Point mutations in a minibinder against a Streptomyces helix-turn-helix transcriptional regulator

The starting design was an 87-residue minibinder that laid two helices across its target, a helix-turn-helix transcriptional regulator from Streptomyces. All structures and binding outcomes described here were computed, not measured.

Target sequence: MTVTQTDGTGTALAVPIRVVLRASDAFLEHATGAYLQSHSGVDIVPQHGLPDVDVSVMLLHCLNDDWLRVLRQDAARAGGASVPVVVMADRVNEQQLTLAVEYGLTSFLYRSSSSLEQLLDAIIGASSGRSRFPNDLVGHLIAELGHQQRQQTLAQLSRRGGLAPREIEVLRMLSEGMNTLEISEKMSYSERTIKGIIHETVKQLNCKNRTQAVACAVRTGIL

Starting design: PTEEEQLKMLVEFLERKIRKLERLLRFFQKELREEEEAFEKGRGSEDFIRDIKAWIEEAKRTIKQIKNAFGIVSRLYEQAKEARERQ

Backbone model:
């Protein structure tokens, strides 16, 4: 439930959004706090009110390791019911974006391209389960979930011309939980032949065992 | 492609990735049980058991991370879809 409505007399009509505001410098915190409190739909509350608040807001120069640690500590105190976090910052450590999202980050605004009105809108949206994320950061979030090992493995396979279709099919059946006897029956090969195919595939993927080979194939998109 | 279409593709990609990783997790759990049984019979490897356990924890962590990103991308997609339908 979010409300920032006033009637023609300036009277608030609903419960304000409780916000914890933190900033990398005191001037920024004070100025932004004054702006937000001038809107009857927002109530700035002390930090010790976490996690019993509606939105947590951070105004930063950079979303760095130190602030990521703060997010982690806040999420731990919440015990699983995390408070949505809105960050407005000049920069972000893109390599840690996945962790920030895990710790409650649901909206991000660049200071260079965002107004305080847009910050207020993001706070209201966050309190009602909406998100705001720049397209470039969505791309980085997805890319971070992609894996460098996948690209290295695909490059190695490209040099040799890839895995044979039967090797891929065996890997798929392994990933589905089939044992070598079941695979041998389905593919009409001997179990010894299936074990040989598995051995060669593990070798070609530069893996220690079939379990790692299946993991590698899933991570690289072969499967 | 429009922003909505790009977000829809990302939602579908993340859903597929979650399904594949959940299948991988079940595969690791089965492999762990088999190796633990072999170890009780004097043939398994403590090092391999340790490795599989670590891979299980990594898979669980990865699934959680992807589900969190999926939540954000799904919300962005639904918001874009609502905006278009309002036109």
């Amino acid at each position: 439930m979010t409300v920032t409505q006033t009637d023609g007399t300036g009277t608030a009509l609903a419960v304000p959004i409780r916000v914890v505001l933190r900033a990398s410098d005191a001037f920024l915190e004070h100025a932004t706090g004054a702006y937000l409190q001038s809107h009857s739909g927002v109530d700035i509350v002390p930090q010790h009110g976490l996690p019993d608040v509606d939105v947590s807001v951070m105004l930063l120069h950079c979303l760095n390791d130190d602030w990521l640690r703060v997010l982690r500590q806040d999420a731990a105190r919440a015990g699983g019911a995390s408070v949505p976090v809105v960050v407005m910052a000049d920069r972000v450590n893109e390599q840690q974006l996945t962790l920030a999202v895990e710790y409650g980050l649901t909206s991000f605004l660049y200071r260079s391209s965002s107004s305080l009105e847009q910050l207020l809108d993001a706070i209201i949206g966050a309190s009602s389960g909406r998100s705001r994320f720049p397209n470039d950061l969505v791309g980085h979030l997805i890319a971070e979930l992609g894996h460098q090992q996948r690209q290295q493995t695909l490059a190695q396979l490209s040099r040799r011309g890839g895995l044979a279709p039967r090797e891929i099919e065996v890997l798929r059946m392994l990933s589905e939980g089939m044992n070598t006897l079941e695979i041998s029956e389905k593919m009409s090969y001997s179990e010894r032949t299936i074990k040989g195919i598995i051995h060669e595939t593990v070798k070609q993927l530069n893996c220690k065992n079939r379990t790692q080979a299946v993991a590698c194939a899933v991570r690289t998109g072969i499967l | 492609p429009t922003e909505e279409e790009q977000l829809k593709m990302l939602v579908e990609f993340l859903e597929r990735k979650i399904r594949k990783l959940e299948r991988l997790l079940r595969f690791f759990q089965k492999e762990l049980r088999e190796e633990e049984e072999a170890f009780e019979k004097g043939r398994g490897s403590e090092d391999f058991i340790r490795d599989i356990k670590a891979w299980i924890e990594e898979a669980k962590r990865t699934i959680k991370q992807i589900k969190n990103a999926f939540g954000i991308v799904s919300r962005l997609y639904e918001q874009a879809k609502e905006a278009r339908e309002r036109q």

On the binder's first helix, L10 and L14 rested against target I142, while F27, F28 and E31 met a patch that included target T211, V214 and A215. The second helix reached the same patch through F48 and W55, then ran past target E102, L145, L141, V101 and F133. Near its end, binder R75, L76, Q79 and E82 met the target loop carrying R130 and S131. Each step made one mutation in the current lead, the best design up to that point, and was judged against it.

The first step, Q79E, reduced predicted binding. Binder Q79 had leaned on target R130 and hydrogen-bonded to the backbone of S131, and the glutamate variant could not be placed reliably. Glutamate has much the same shape but lacks the amide hydrogens, so the loop may need a donor here more than a charge complementary to R130.

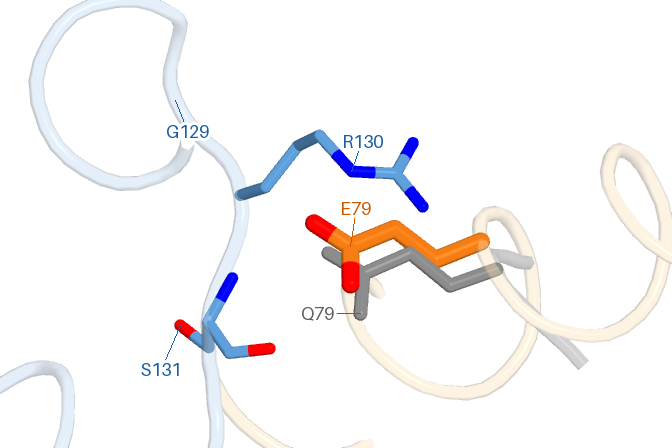
Q79E overlaid on the earlier pose near target R130 and S131, with the old side chain gray, the new one orange and target residues blue. The close-ups each come from a single predicted structure, whose polar contacts are dashed; the text goes by what most predictions agree on, which may be fewer bonds.

F48H left predicted binding essentially unchanged. The binder's phenylalanine had lain against target N209 and T211. Histidine kept a ring against T211 and hydrogen-bonded to N209, apparently an even trade beside these polar residues.

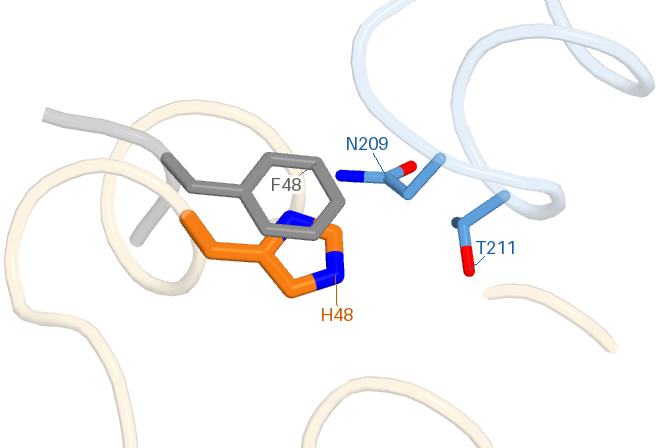
F48H beside target N209 and T211.

F48D also came out about level in the prediction. Aspartate gave up the ring's packing and formed a salt bridge with target K208. Either the charge pair made up for the loss or the ring had contributed little.

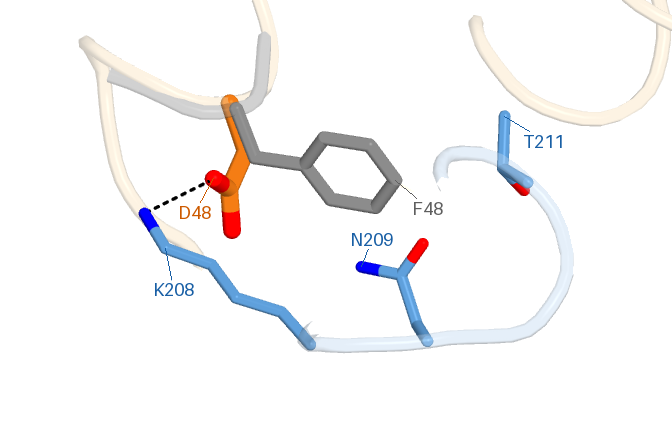
F48D with target K208, N209 and T211.

With F48N, the predicted effect was again neutral. Asparagine hydrogen-bonded to target K208, suggesting that neither a ring nor a charge was required at this position. The starting design remained the current lead.

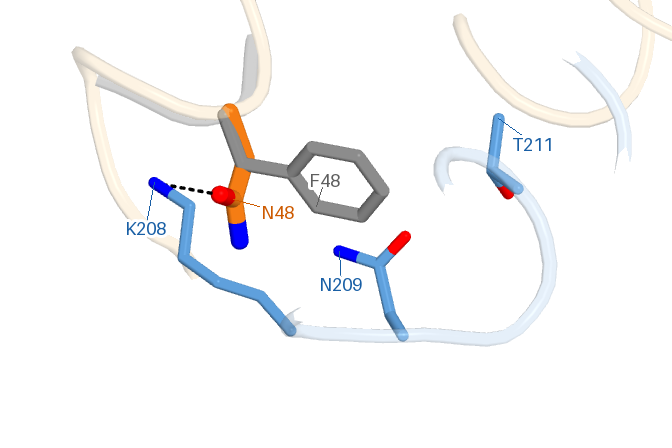
F48N near target K208, N209 and T211.

Q65V, in the second helix, improved the modelled interface and was carried forward. Glutamine had only grazed target T98, E102 and L145, whereas valine settled against E102. Binder N68 gained packing and a backbone hydrogen bond with target V101, and binder F13 reached target I142, although binder K64 lost its salt bridge to E102 and binder R23 left target E176. The compact valine may have let the helix seat more closely.

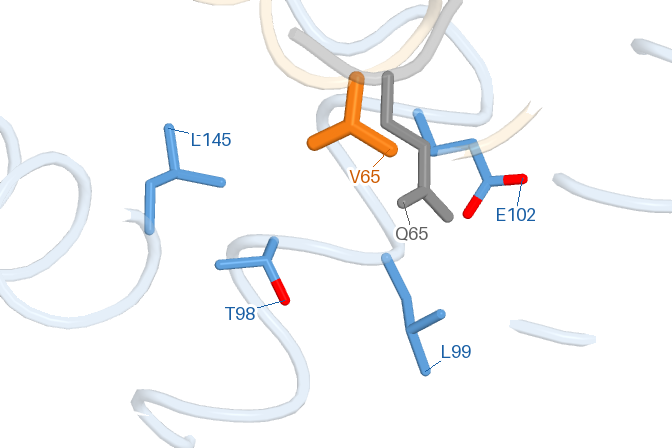
Q65V among target T98, L99, E102 and L145.

E3Q, near the start of the first helix, made no appreciable difference to predicted binding and was not kept. Glutamate had scarcely reached target N135, and glutamine formed a hydrogen bond to it. Such a bond at the end of a helix probably gains little over bonding to water.

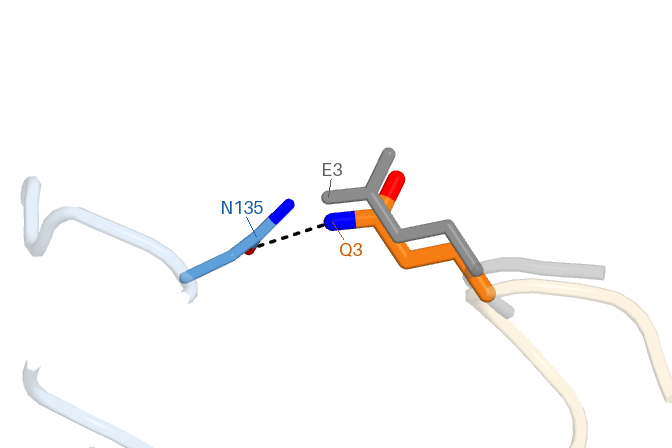
E3Q next to target N135.

N68Y came out far behind in the prediction. Binder N68, on the second helix, had sat against target V101 and hydrogen-bonded to the backbone of V101 and E102. With tyrosine there was no dependable binding pose. A large ring probably could neither fit so near the target's main chain nor reproduce the amide's bonds.

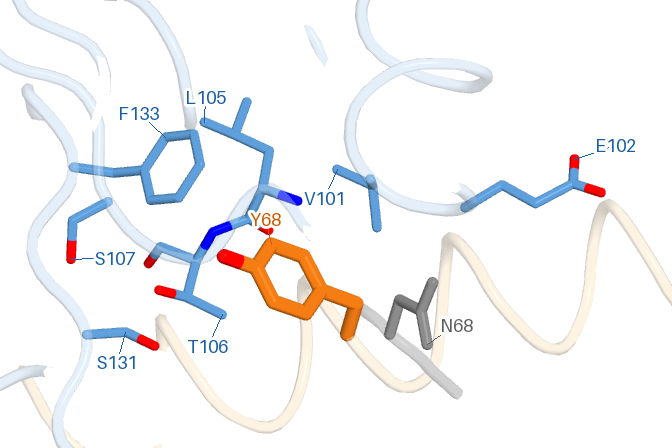
N68Y amid target V101, E102, L105, T106 and F133.

The predicted effect of V73L, also on the second helix, was negative. Valine had made only glancing contact with target V138 and I142, and leucine packed against both, but binder F13 lost its contact with I142. The longer side chain may have crowded a surface that the first helix already covered.

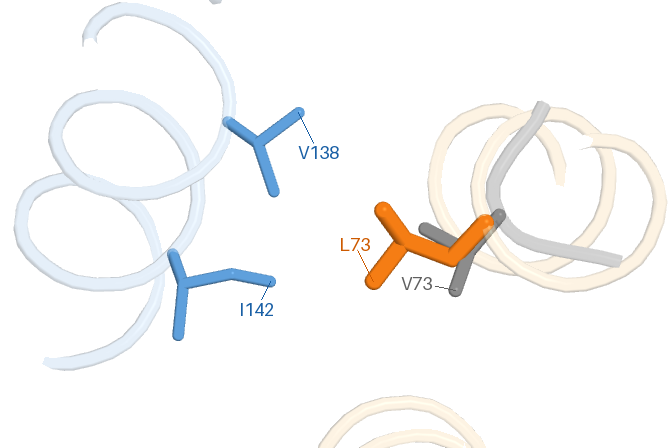
V73L facing target V138 and I142.

With R75P, the modelled interface deteriorated sharply. Binder R75 had lain along target R130 and S131 and hydrogen-bonded to S131, and the variant found no well-defined position on the target. Proline cannot make that side-chain bond, and because it lacks a backbone amide hydrogen it probably also distorted the second helix.

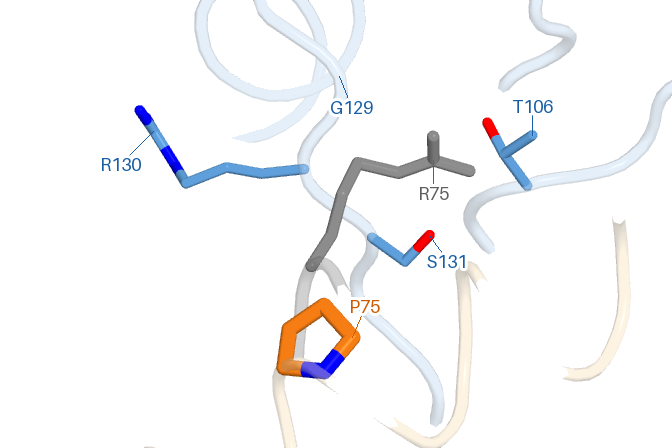
R75P near target T106, G129, R130 and S131.

F48H, tried again with V65 now in place, left predicted binding about where it was. This time histidine only brushed target N209 and T211, where phenylalanine had packed, and a salt bridge appeared between binder R61 and target E102. Close packing at position 48 seemed dispensable, and the current lead kept its phenylalanine.

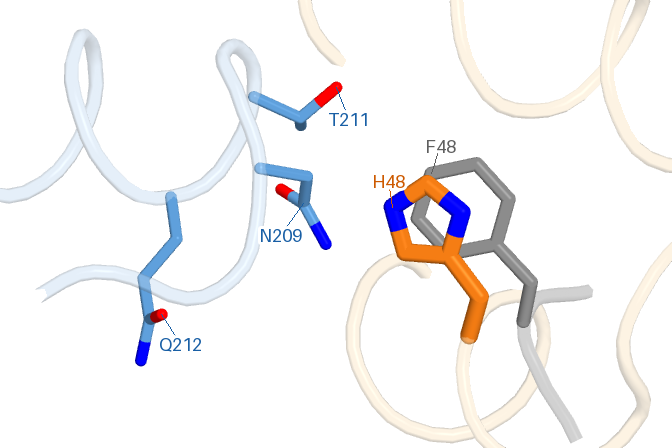
F48H with target N209, T211 and Q212.

W55Y was likewise neutral in the prediction and was set aside. The binder's tryptophan had covered target T211 and Q212. Tyrosine held those contacts and added target A215, while binder F13 came away from target I142. The two aromatic side chains appeared interchangeable against this helix.

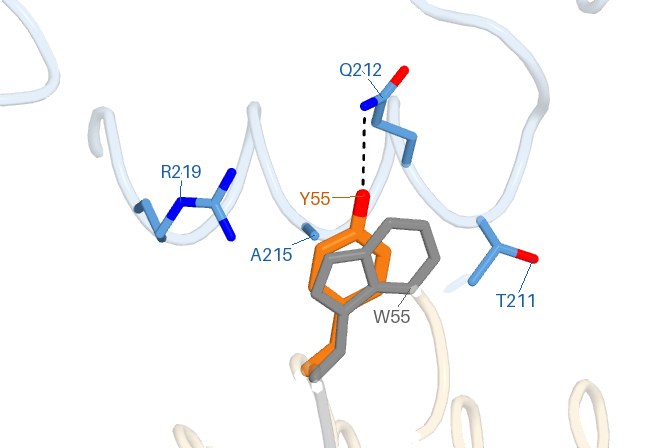
W55Y alongside target T211, Q212, A215 and R219.

N68E greatly reduced predicted binding. The binder lost the amide that had bonded to the backbone of target V101 and E102, and no trustworthy pose emerged. Glutamate is longer and would present a negative charge to backbone carbonyls. Taken with N68Y, this pointed to a need for a short hydrogen-bond donor.

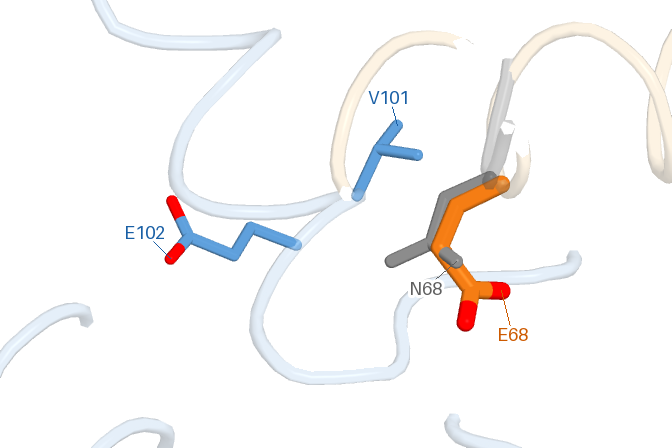
N68E beside target V101 and E102.

R75S came out ahead in the prediction and joined Q65V in the current lead. Like arginine, serine touched target R130 and S131, but its hydrogen bond went to the backbone of S131. Binder I72 gained contact with S131 as binder L76 lost it, and binder F13 left target I142. A small polar residue may have let the loop draw closer, while also removing a positive charge next to R130.

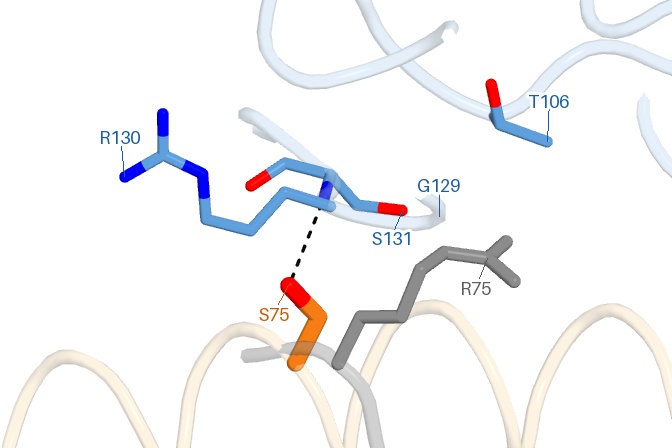
R75S with target T106, G129, R130 and S131.

E31R, a charge reversal on the first helix, had no clear predicted effect and was not retained. Arginine packed against and hydrogen-bonded to target T211, as glutamate had. Binder D51 gained a salt bridge with target K208, while binder F27 lost contact with target L174, S175 and V214. These shifts may have offset one another.

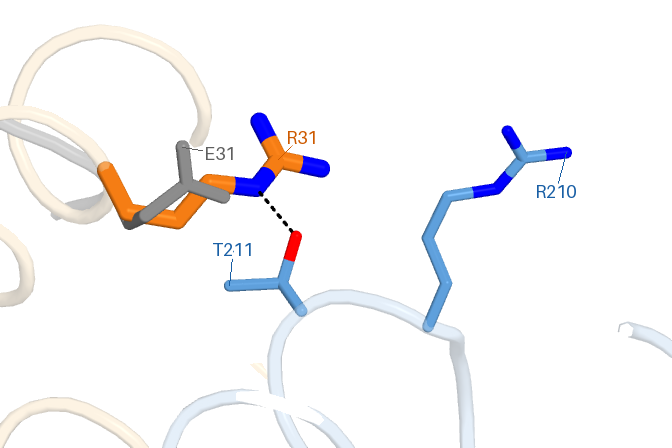
E31R next to target R210 and T211.

S75L had a strongly negative predicted effect. The binder's serine had fitted against target R130 and S131 and bonded to the loop backbone, whereas the placement of the leucine variant was uncertain. Size alone was an unlikely cause, since the longer arginine had been accommodated. Leucine, like proline, offers no side-chain hydrogen bond to S131, and its branched shape may fit the loop poorly.

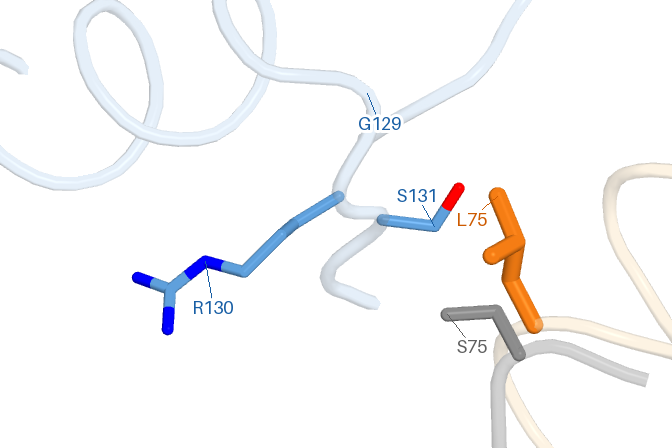
S75L beside target G129, R130 and S131.

After W55T, predicted binding was about the same, and the current lead stayed as it was. Tryptophan's packing against target T211 and Q212 disappeared, and threonine made no consistent contact. Target T211 also lost its packing with binder F27 and its hydrogen bond with binder E31. The contacts did not explain why these losses cost so little.

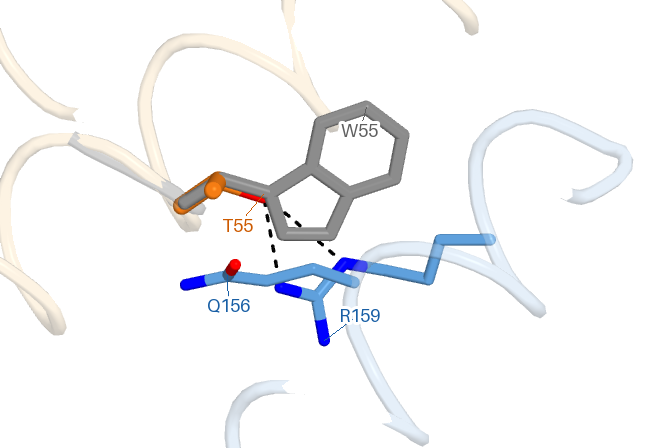
W55T with target Q156 and R159, the earlier binder superimposed on the new pose.

I72R caused the modelled interface to deteriorate severely. Binder I72 had nestled among target V101, T106, S131 and F133, and the arginine variant yielded no reliable complex. This partly hydrophobic pocket probably could not house a long side chain whose charge needs water or an acidic partner.

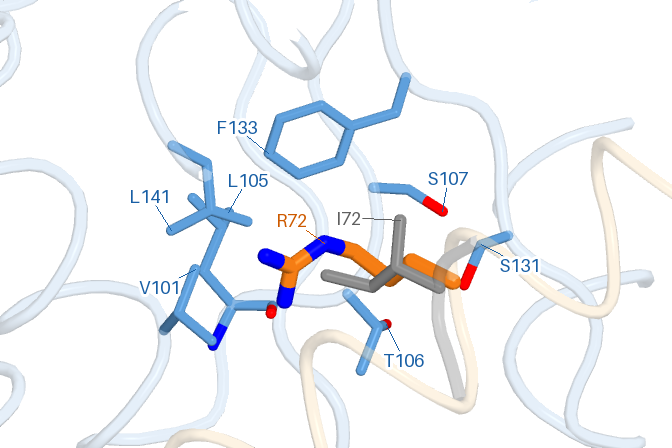
I72R overlaid on the earlier pose among target V101, T106, S131, F133 and L141.

L10N, on the first helix, improved predicted binding and was kept. Asparagine lay against target I142 as leucine had, and binder F13 regained its own contact with I142. The smaller residue may have made room for that ring, but the contacts did not show why a polar side chain suited this nonpolar spot.

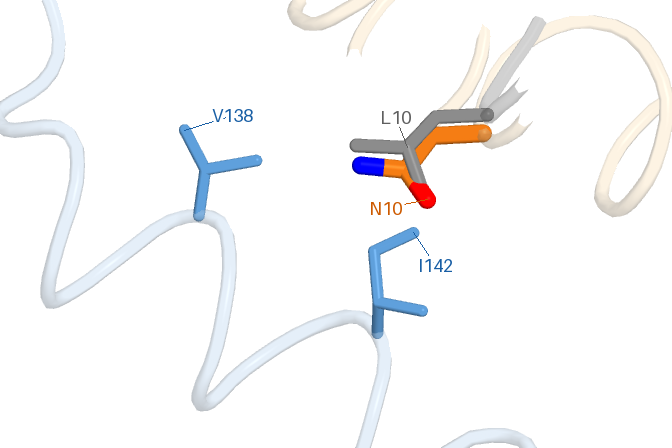
L10N facing target V138 and I142.

The best design of the series carried Q65V, R75S and L10N. It came out far ahead of the starting design in the prediction, and its interface was modelled with confidence.

Final design: PTEEEQLKMNVEFLERKIRKLERLLRFFQKELREEEEAFEKGRGSEDFIRDIKAWIEEAKRTIKVIKNAFGIVSSLYEQAKEARERQ

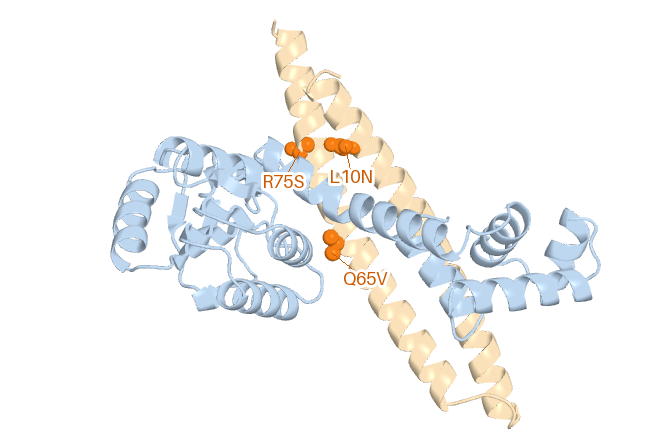
The final complex, with the target pale blue, the binder pale orange and the side chains changed by L10N, Q65V and R75S as orange spheres.

Overall, the predictions favored a binder whose second helix fitted closely against target V101 and E102 and the loop from R130 to F133. That meant a compact nonpolar valine at binder position 65, a hydrophobic isoleucine at 72, and neutral polar side chains able to bond to the target backbone at 68, 75 and 79, namely asparagine, serine and glutamine. On the first helix they favored asparagine over leucine at 10, with F13 and L14 sharing target I142. Binder L24, F27 and F28 supplied hydrophobic cover around target V214 and A215, although they were never varied.

Binder positions 3, 31, 48 and 55 tolerated the substitutions tried, and new polar contacts there brought no predicted gain. The changes to avoid, according to the predictions, were a bulky or acidic residue at 68, arginine in the pocket at 72, and proline or leucine at 75, followed by the less damaging leucine at 73 and glutamate at 79.